Engineer: A tyrosine, with its aromatic ring and hydrogen-bonding hydroxyl, sits on one helix of our target, a transcriptional regulator from Sutterellaceae, or possibly one domain of it.

The target sequence is: MNETAKSFFRSLTAEEKDAVAAKCGINRRYLNNLIYGDKRHPGVKLAAKIERATSCRITREQLRPDVDWKLLSGIL

The starting minibinder, our first baseline, is: HLIRIRYMLLNILRKIIKITKRILLILLKRALGSGGGAAAKIRYKRGVLILNMIMEDAEDKVNPAEAEVEEEEEQQQQQ

Structure prediction before any mutation:
Amino acid sequence: MNETAKSFFRSLTAEEKDAVAAKCGINRRYLNNLIYGDKRHPGVKLAAKIERATSCRITREQLRPDVDWKLLSGIL
Amino acid sequence: HLIRIRYMLLNILRKIIKITKRILLILLKRALGSGGGAAAKIRYKRGVLILNMIMEDAEDKVNPAEAEVEEEEEQQQQQ
């Protein structure tokens, strides 16, 4: 995970972190594991939700660099 | 008790989702993977991407982290 993305998330208040998790429809602790953990990756749809909820401060490409986002976006 | 029961139910759901994904991938390969043309390969690759997206979303929603998080909070109250 990009260190700038982790630093951004770390700078948020508890209330702001809860708001991001609520926008993504997930538990805040699961969100923490996705951002700080090395082995846990969000699904493609969740990665896009996190990007939107953080106003692109954490991007879907940072969360899932293994995904061909151009091909996936063409399907949608 | 409720936390442990929820954790067990979420883990069962995760297993069901994984088994369902395996079955659906087999069916997708039979329906789309028999073609040898470039168009057929593209349709199959797109189908796999869509299936993975749907199943990954389901896995994210039933992750058992909720029960694990309560244990982590007790150990890591302060950052």

Analyst: The structures and binding effects here are all model predictions, so experiments might show something different.

Engineer: Is it true that glutamate in place of both Asn63 and Val69, on the binder's second helix, leaves binding unaffected?

Analyst: Yes, predicted binding is essentially unaffected. Neither design has a reliable placement on the target, so there are no contacts to interpret. The baseline stays.

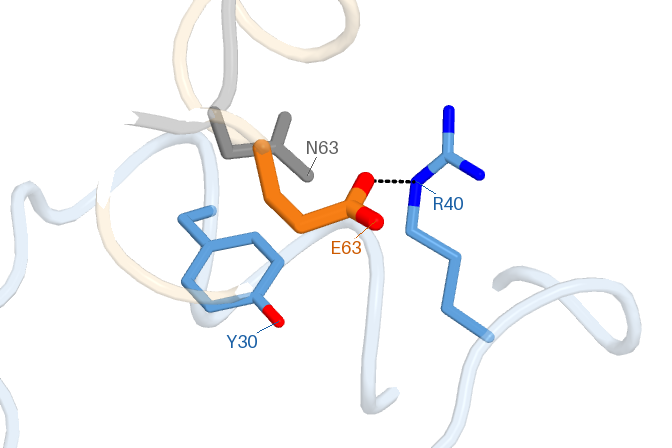
Glutamate (orange) in place of binder Asn63 (gray), with target Tyr30 and Arg40 (blue). These views use one predicted model apiece and draw its polar contacts as dashes; the text follows the consensus of the predictions, so the two can differ.

Engineer: How does binding shift, if at all, with tyrosine in place of Glu56 on that helix?

Analyst: It shifts downward in the prediction, so the mutation is dropped. An acid gives way to a bulky ring, but both poses are too uncertain to explain the loss.

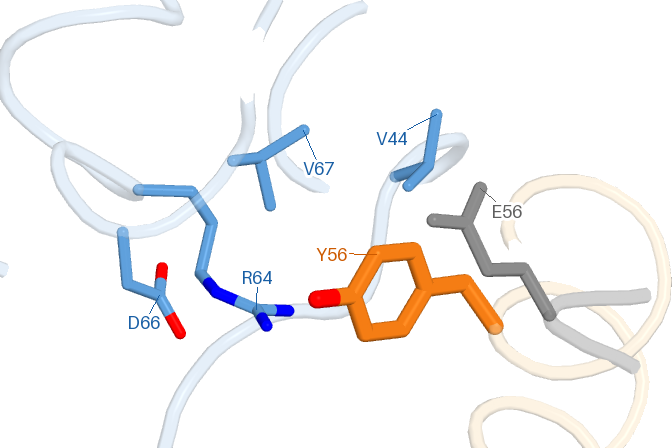
Tyrosine in place of binder Glu56, the old binder overlaid on the new pose, with target Val44, Arg64, Asp66 and Val67.

Engineer: Do methionine in place of binder Lys45 and asparagine in place of Val69 improve or spoil binding?

Analyst: They seem to do neither in the model. Met45 grazes target Ile75 and Asn69 grazes target Arg29, probably too lightly to matter. Neither is kept.

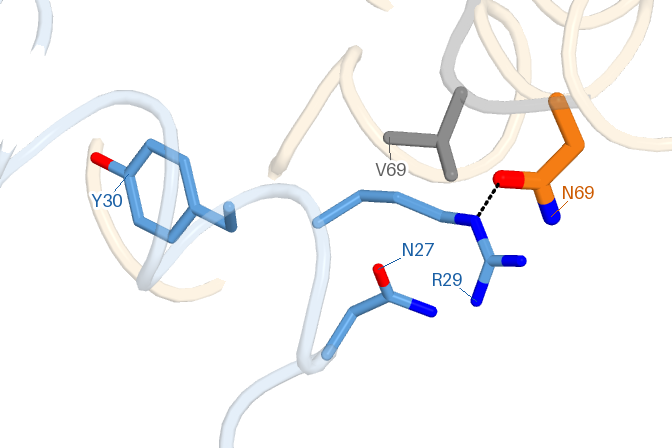
Asparagine in place of binder Val69, with target Asn27, Arg29 and Tyr30.

Engineer: Is binding unaffected by arginine in place of binder Lys45 and asparagine in place of Glu73?

Analyst: Essentially, yes, as computed. One second-helix position stays positive and the other loses its charge, with the pose still unresolved. The baseline stands.

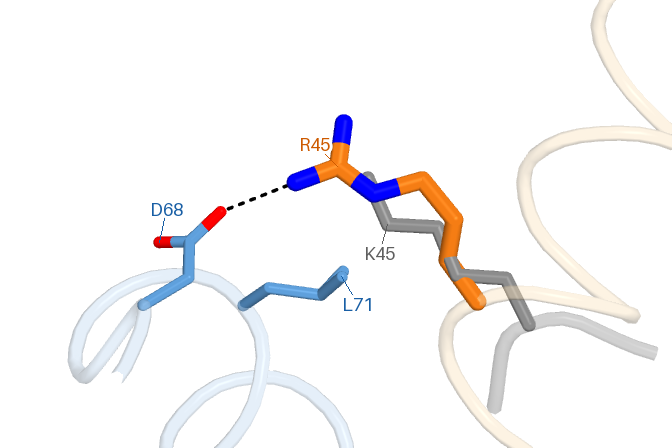
Arginine in place of binder Lys45, with target Asp68 and Leu71.

Engineer: Does binding shift with aspartate in place of binder Asn63?

Analyst: No real shift is predicted. This adds negative charge at nearly the same size, but no dependable pose emerges, and it is set aside.

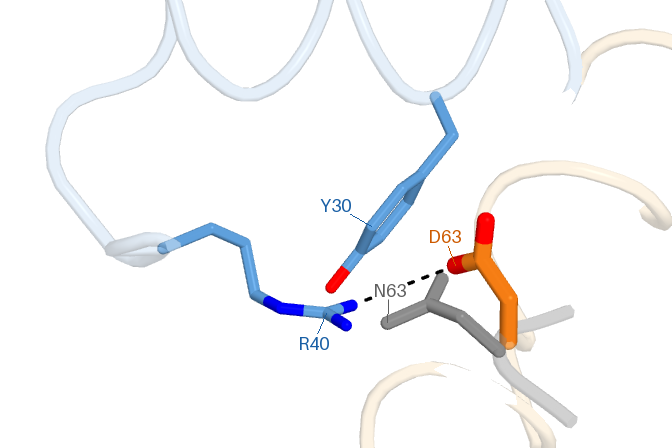
Aspartate in place of binder Asn63, with target Tyr30 and Arg40.

Engineer: Does leucine in place of binder Arg46 tend to help or harm binding?

Analyst: Neither, by the prediction. Trading a charge for a hydrophobic group on the second helix leaves the docking uncertain, so we keep the starting sequence.

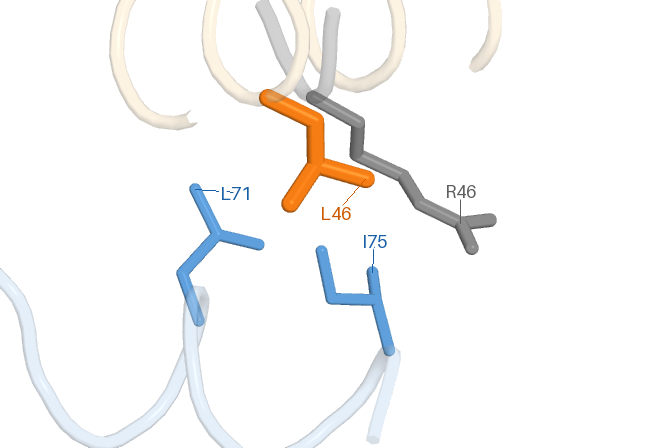
Leucine in place of binder Arg46, with target Leu71 and Ile75.

Engineer: Would threonine in place of binder Ile23 and asparagine in place of Pro64 leave binding unaffected?

Analyst: No, predicted binding rises greatly, and this mutant becomes the baseline. There is now a defined pose, with Asn64 resting against target Ile26 and Tyr30 and hydrogen bonding to the backbone of target Asn27. Thr23, on the first helix, makes no consistent target contact. Proline lacks a backbone amide hydrogen, so replacing it may also steady the second helix, but the two mutations come together and neither can take sole credit.

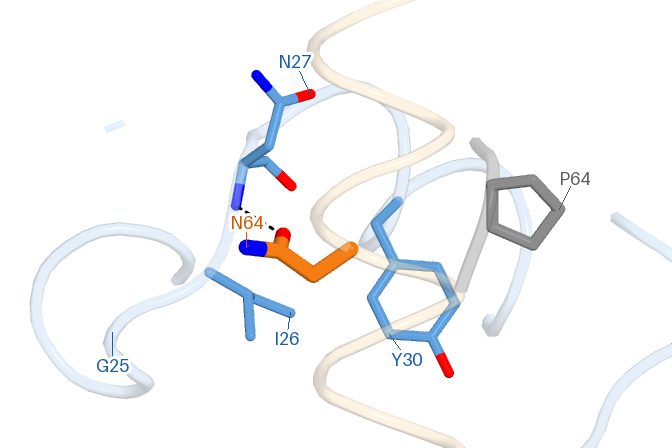
Asparagine in place of binder Pro64, the old binder overlaid on the new pose, with target Gly25, Ile26, Asn27 and Tyr30.

Engineer: How does binding move, if at all, with asparagine in place of binder Asp57?

Analyst: It holds level in the model. A salt bridge from the second helix to target Lys45 fades to a glancing touch, suggesting that this charge pair contributes little. Asp57 stays.

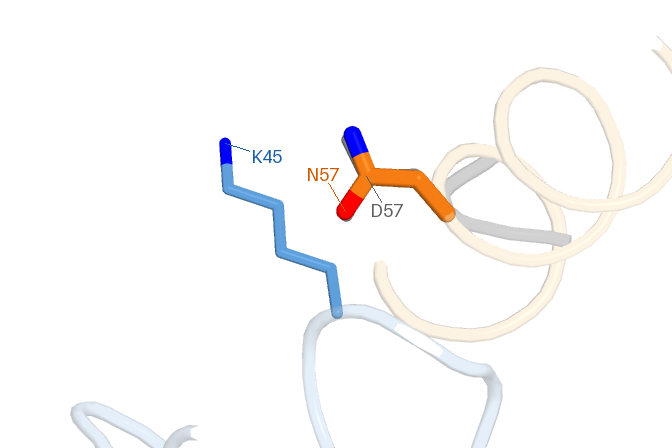
Asparagine in place of binder Asp57, with target Lys45.

Engineer: Does tryptophan in place of binder Asn64 improve or spoil binding?

Analyst: It spoils predicted binding badly and is rejected. The ring lies against target Gly25, Ile26, Asn27 and Tyr30, but the hydrogen bond to the Asn27 backbone disappears. Binder Glu68 and Glu71 also lose hold of Asn27, although binder Glu70 gains a hydrogen bond to target Asn33. This target loop seems to suit a compact polar partner.

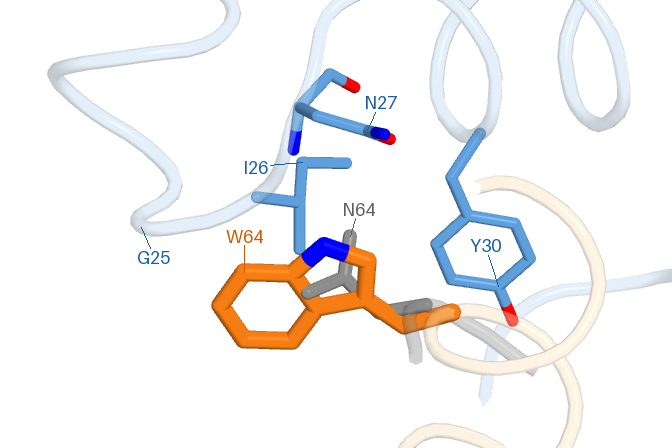
Tryptophan in place of binder Asn64, with target Gly25, Ile26, Asn27 and Tyr30.

Engineer: Is it true that tyrosine in place of binder Ala67 and aspartate in place of Glu71 leave binding unchanged?

Analyst: Yes, computed binding is about the same, so neither is kept. Among the gains, Tyr67 hydrogen bonds to target Asn33, and Asp71 adds a salt bridge to target Arg29. But binder Glu70 loses its packing against Arg29 and binder Glu74 its bridge to it, so the changes may cancel.

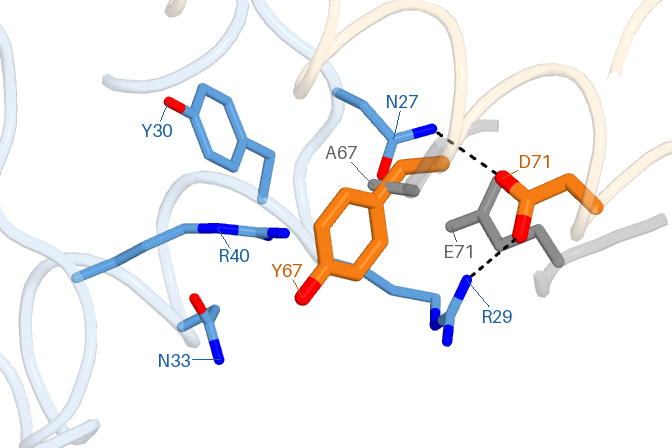
Tyrosine in place of binder Ala67 and aspartate in place of Glu71, with target Asn27, Arg29, Tyr30, Asn33 and Arg40.

Engineer: What shift, if any, comes with lysine in place of binder Arg14 and serine in place of Glu70?

Analyst: Essentially none is predicted. Lysine on the first helix still puts a positive charge near target Arg40. Serine exchanges packing and a salt bridge with target Arg29 for hydrogen bonds, perhaps an even trade. The baseline holds.

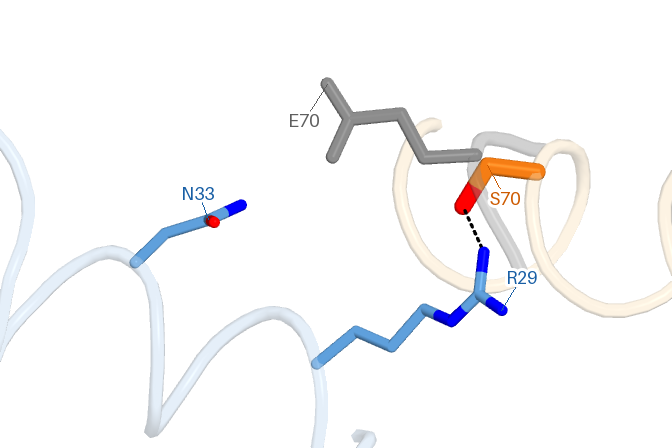
Serine in place of binder Glu70, with target Arg29 and Asn33.

Engineer: Do methionine in place of binder Leu49 and glutamine in place of Glu68 strengthen or weaken binding?

Analyst: Neither, as modelled, and both are left behind. Position 49 stays large and hydrophobic, touching target Leu71 and Leu72 instead of Leu71 and Ile75. Gln68 hydrogen bonds to target Asn27, which the glutamate leans against.

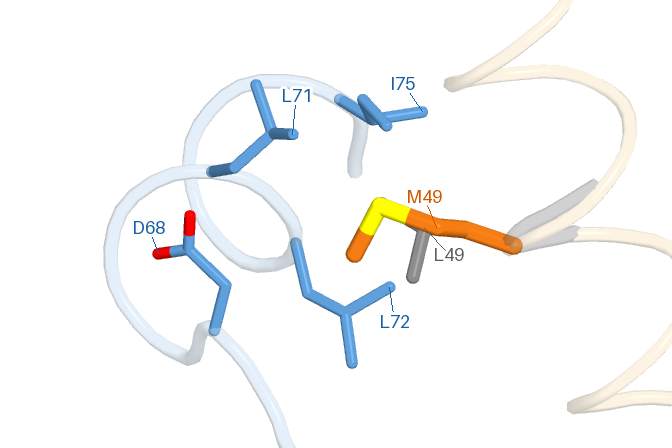
Methionine in place of binder Leu49, with target Asp68, Leu71, Leu72 and Ile75.

Engineer: Is binding unaffected by tyrosine in place of binder Met53 and phenylalanine in place of Asp60?

Analyst: No, it is predicted to drop sharply, so both are discarded. Tyr53 keeps methionine's contacts with target Val44 and Leu76. Phe60 meets target Ile26 and Tyr30, but forfeits aspartate's hydrogen bonds to Tyr30 and the target's Gly43 backbone. That is a plausible cause, though this mutant cannot separate the two mutations.

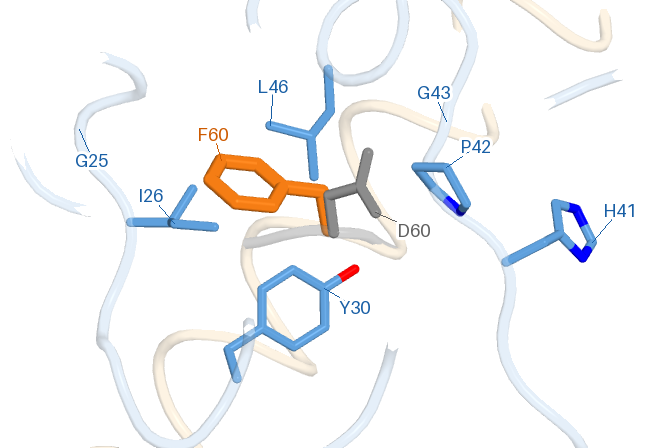
Phenylalanine in place of binder Asp60, with target Ile26, Tyr30, Pro42, Gly43 and Leu46.

Engineer: Does binding shift with asparagine in place of binder Glu70?

Analyst: Not appreciably in the prediction. Asparagine still lies against target Arg29 without the salt bridge, which therefore looks dispensable. The baseline keeps Glu70.

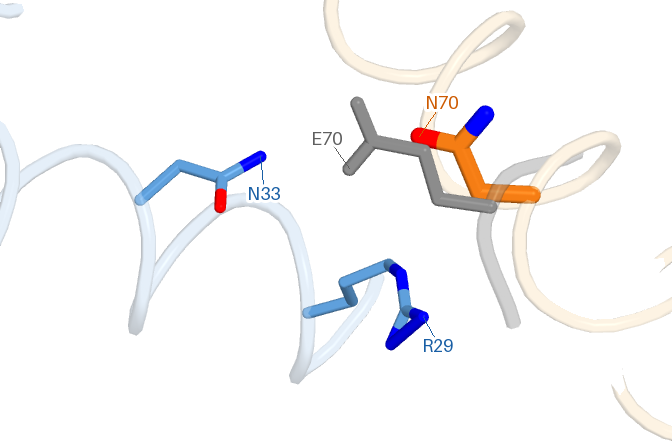
Asparagine in place of binder Glu70, with target Arg29 and Asn33.

Engineer: Does lysine in place of binder Arg46 improve or spoil binding?

Analyst: It is expected to do neither. Lysine preserves the charge and the contact with target Ile75, and also reaches target Leu71. Even a new salt bridge from binder Lys45 to target Asp68 brings no evident benefit. Arg46 remains.

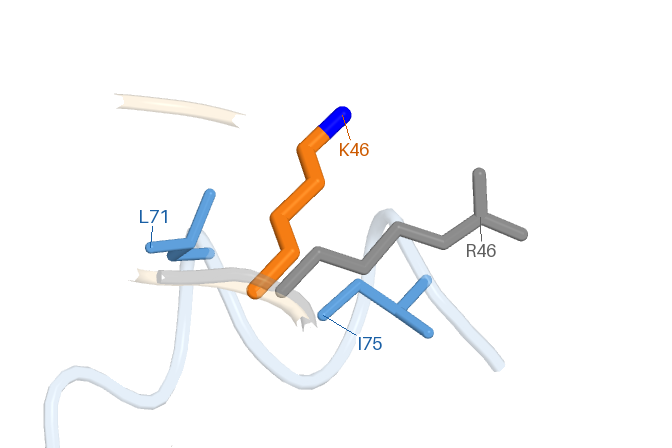
Lysine in place of binder Arg46, with target Leu71 and Ile75.

Engineer: Would serine in place of binder Asp60 leave binding unaffected?

Analyst: No, computed binding falls steeply, so Asp60 stays. Serine retains the hydrogen bond to the target's Gly43 backbone, but loses the one to Tyr30 and the packing against target Pro42 and Leu46. This single mutation suggests that the middle of the second helix needs aspartate's ability to link two partners, which phenylalanine also lacks.

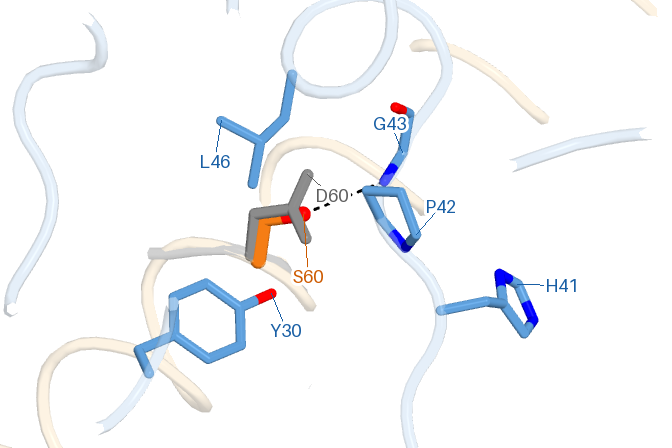
Serine in place of binder Asp60, with target Tyr30, His41, Pro42, Gly43 and Leu46.

Engineer: How does binding respond to glutamine in place of binder Asp57 and aspartate in place of Glu70?

Analyst: It stays about level in the model, and the baseline is unchanged. They still touch target Lys45 and Arg29, respectively, but both salt bridges go, again suggesting that neither is essential.

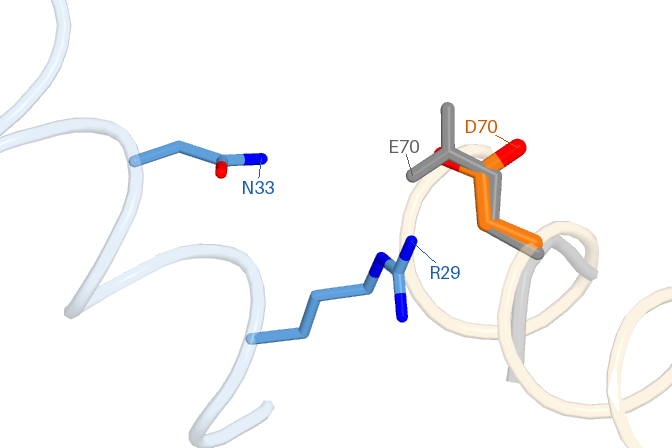
Aspartate in place of binder Glu70, with target Arg29 and Asn33.

Engineer: Does alanine in place of binder Leu49 tend to help or harm binding?

Analyst: It improves predicted binding and joins the baseline. Leucine touches target Leu71 and Ile75, whereas alanine sits against Leu71 and Leu72. Binder Arg46 trades its Ile75 contact for a hydrogen bond to the Leu71 backbone, and binder Met53 moves from target Leu76 to Ile75. Methionine at 49 reaches the same two leucines in a double mutant with no gain, so small size may be what lets the helix settle against this hydrophobic patch.

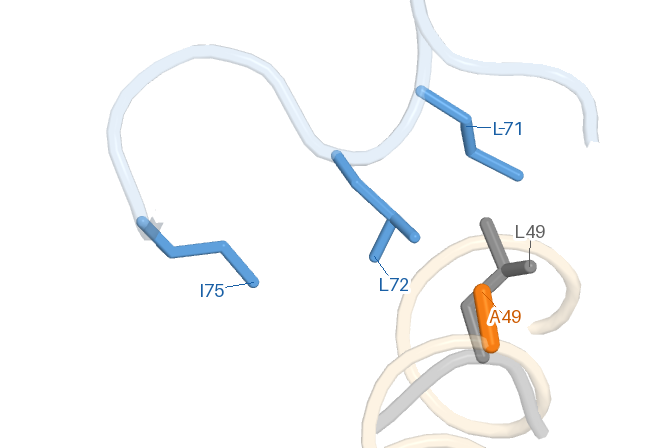
Alanine in place of binder Leu49, with target Leu71, Leu72 and Ile75.

Engineer: Is it true that glutamate in place of binder Asp57 and aspartate in place of Ala67 leave binding unaffected?

Analyst: Yes, essentially, by the prediction, so neither is adopted. Glu57 keeps the bridge to target Lys45, and Asp67 adds a hydrogen bond to target Asn33 and a bridge to target Arg40. Perhaps offsetting this, binder Ala49 and Glu71 lose packing against target Leu71 and Arg29, respectively.

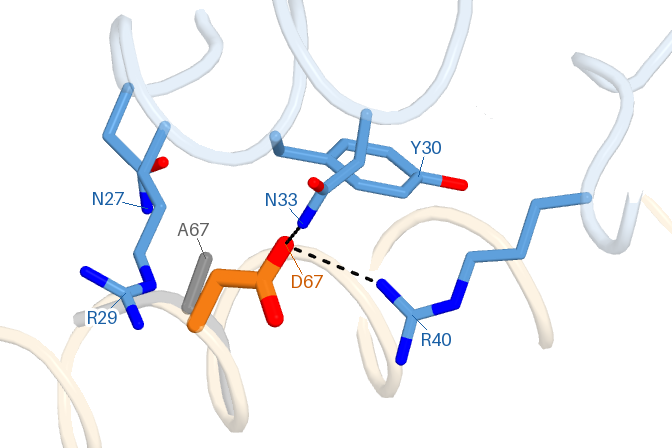
Aspartate in place of binder Ala67, with target Asn27, Arg29, Tyr30, Asn33 and Arg40.

Engineer: Which design is best overall?

Analyst: The one with threonine in place of Ile23, alanine in place of Leu49 and asparagine in place of Pro64. It is predicted to bind far better than the start, with a confidently modelled interface.

Its sequence is: HLIRIRYMLLNILRKIIKITKRTLLILLKRALGSGGGAAAKIRYKRGVAILNMIMEDAEDKVNNAEAEVEEEEEQQQQQ

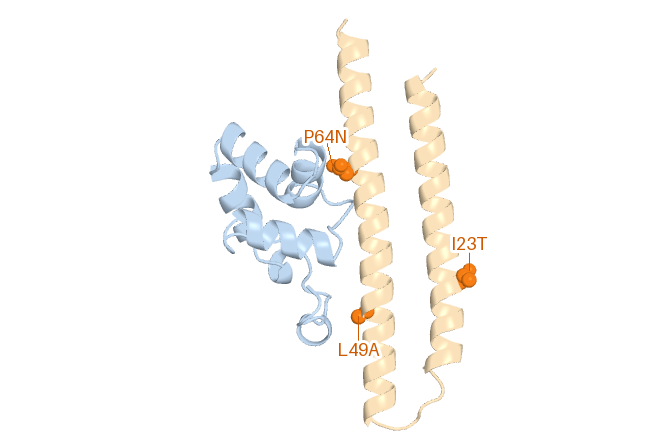
The final complex, with the target pale blue, the binder pale orange and the side chains that differ from the start as orange spheres.

Engineer: What does this target want from a binder?

Analyst: The predictions favor one helix presenting compact polar side chains around target Tyr30. Binder Asp60 links that tyrosine to the target's Gly43 backbone, and binder Asn64 bonds to the target's Asn27 backbone. They also favor a small residue at binder position 49 against target Leu71 and Leu72, with hydrophobic binder Ile50 and Met53 covering target Ile75.

Binder Glu56 pairs with target Arg64 and looks worth keeping, though its only mutant has an uncertain pose. Acids also face target Arg29, Arg40 and Lys45, but binder positions 57 and 70 accept other polar residues, and extra salt bridges bring no clear predicted gain. The predictions argue against shortening Asp60, against aromatic residues at binder positions 56, 64 and probably 60, and probably against proline at 64.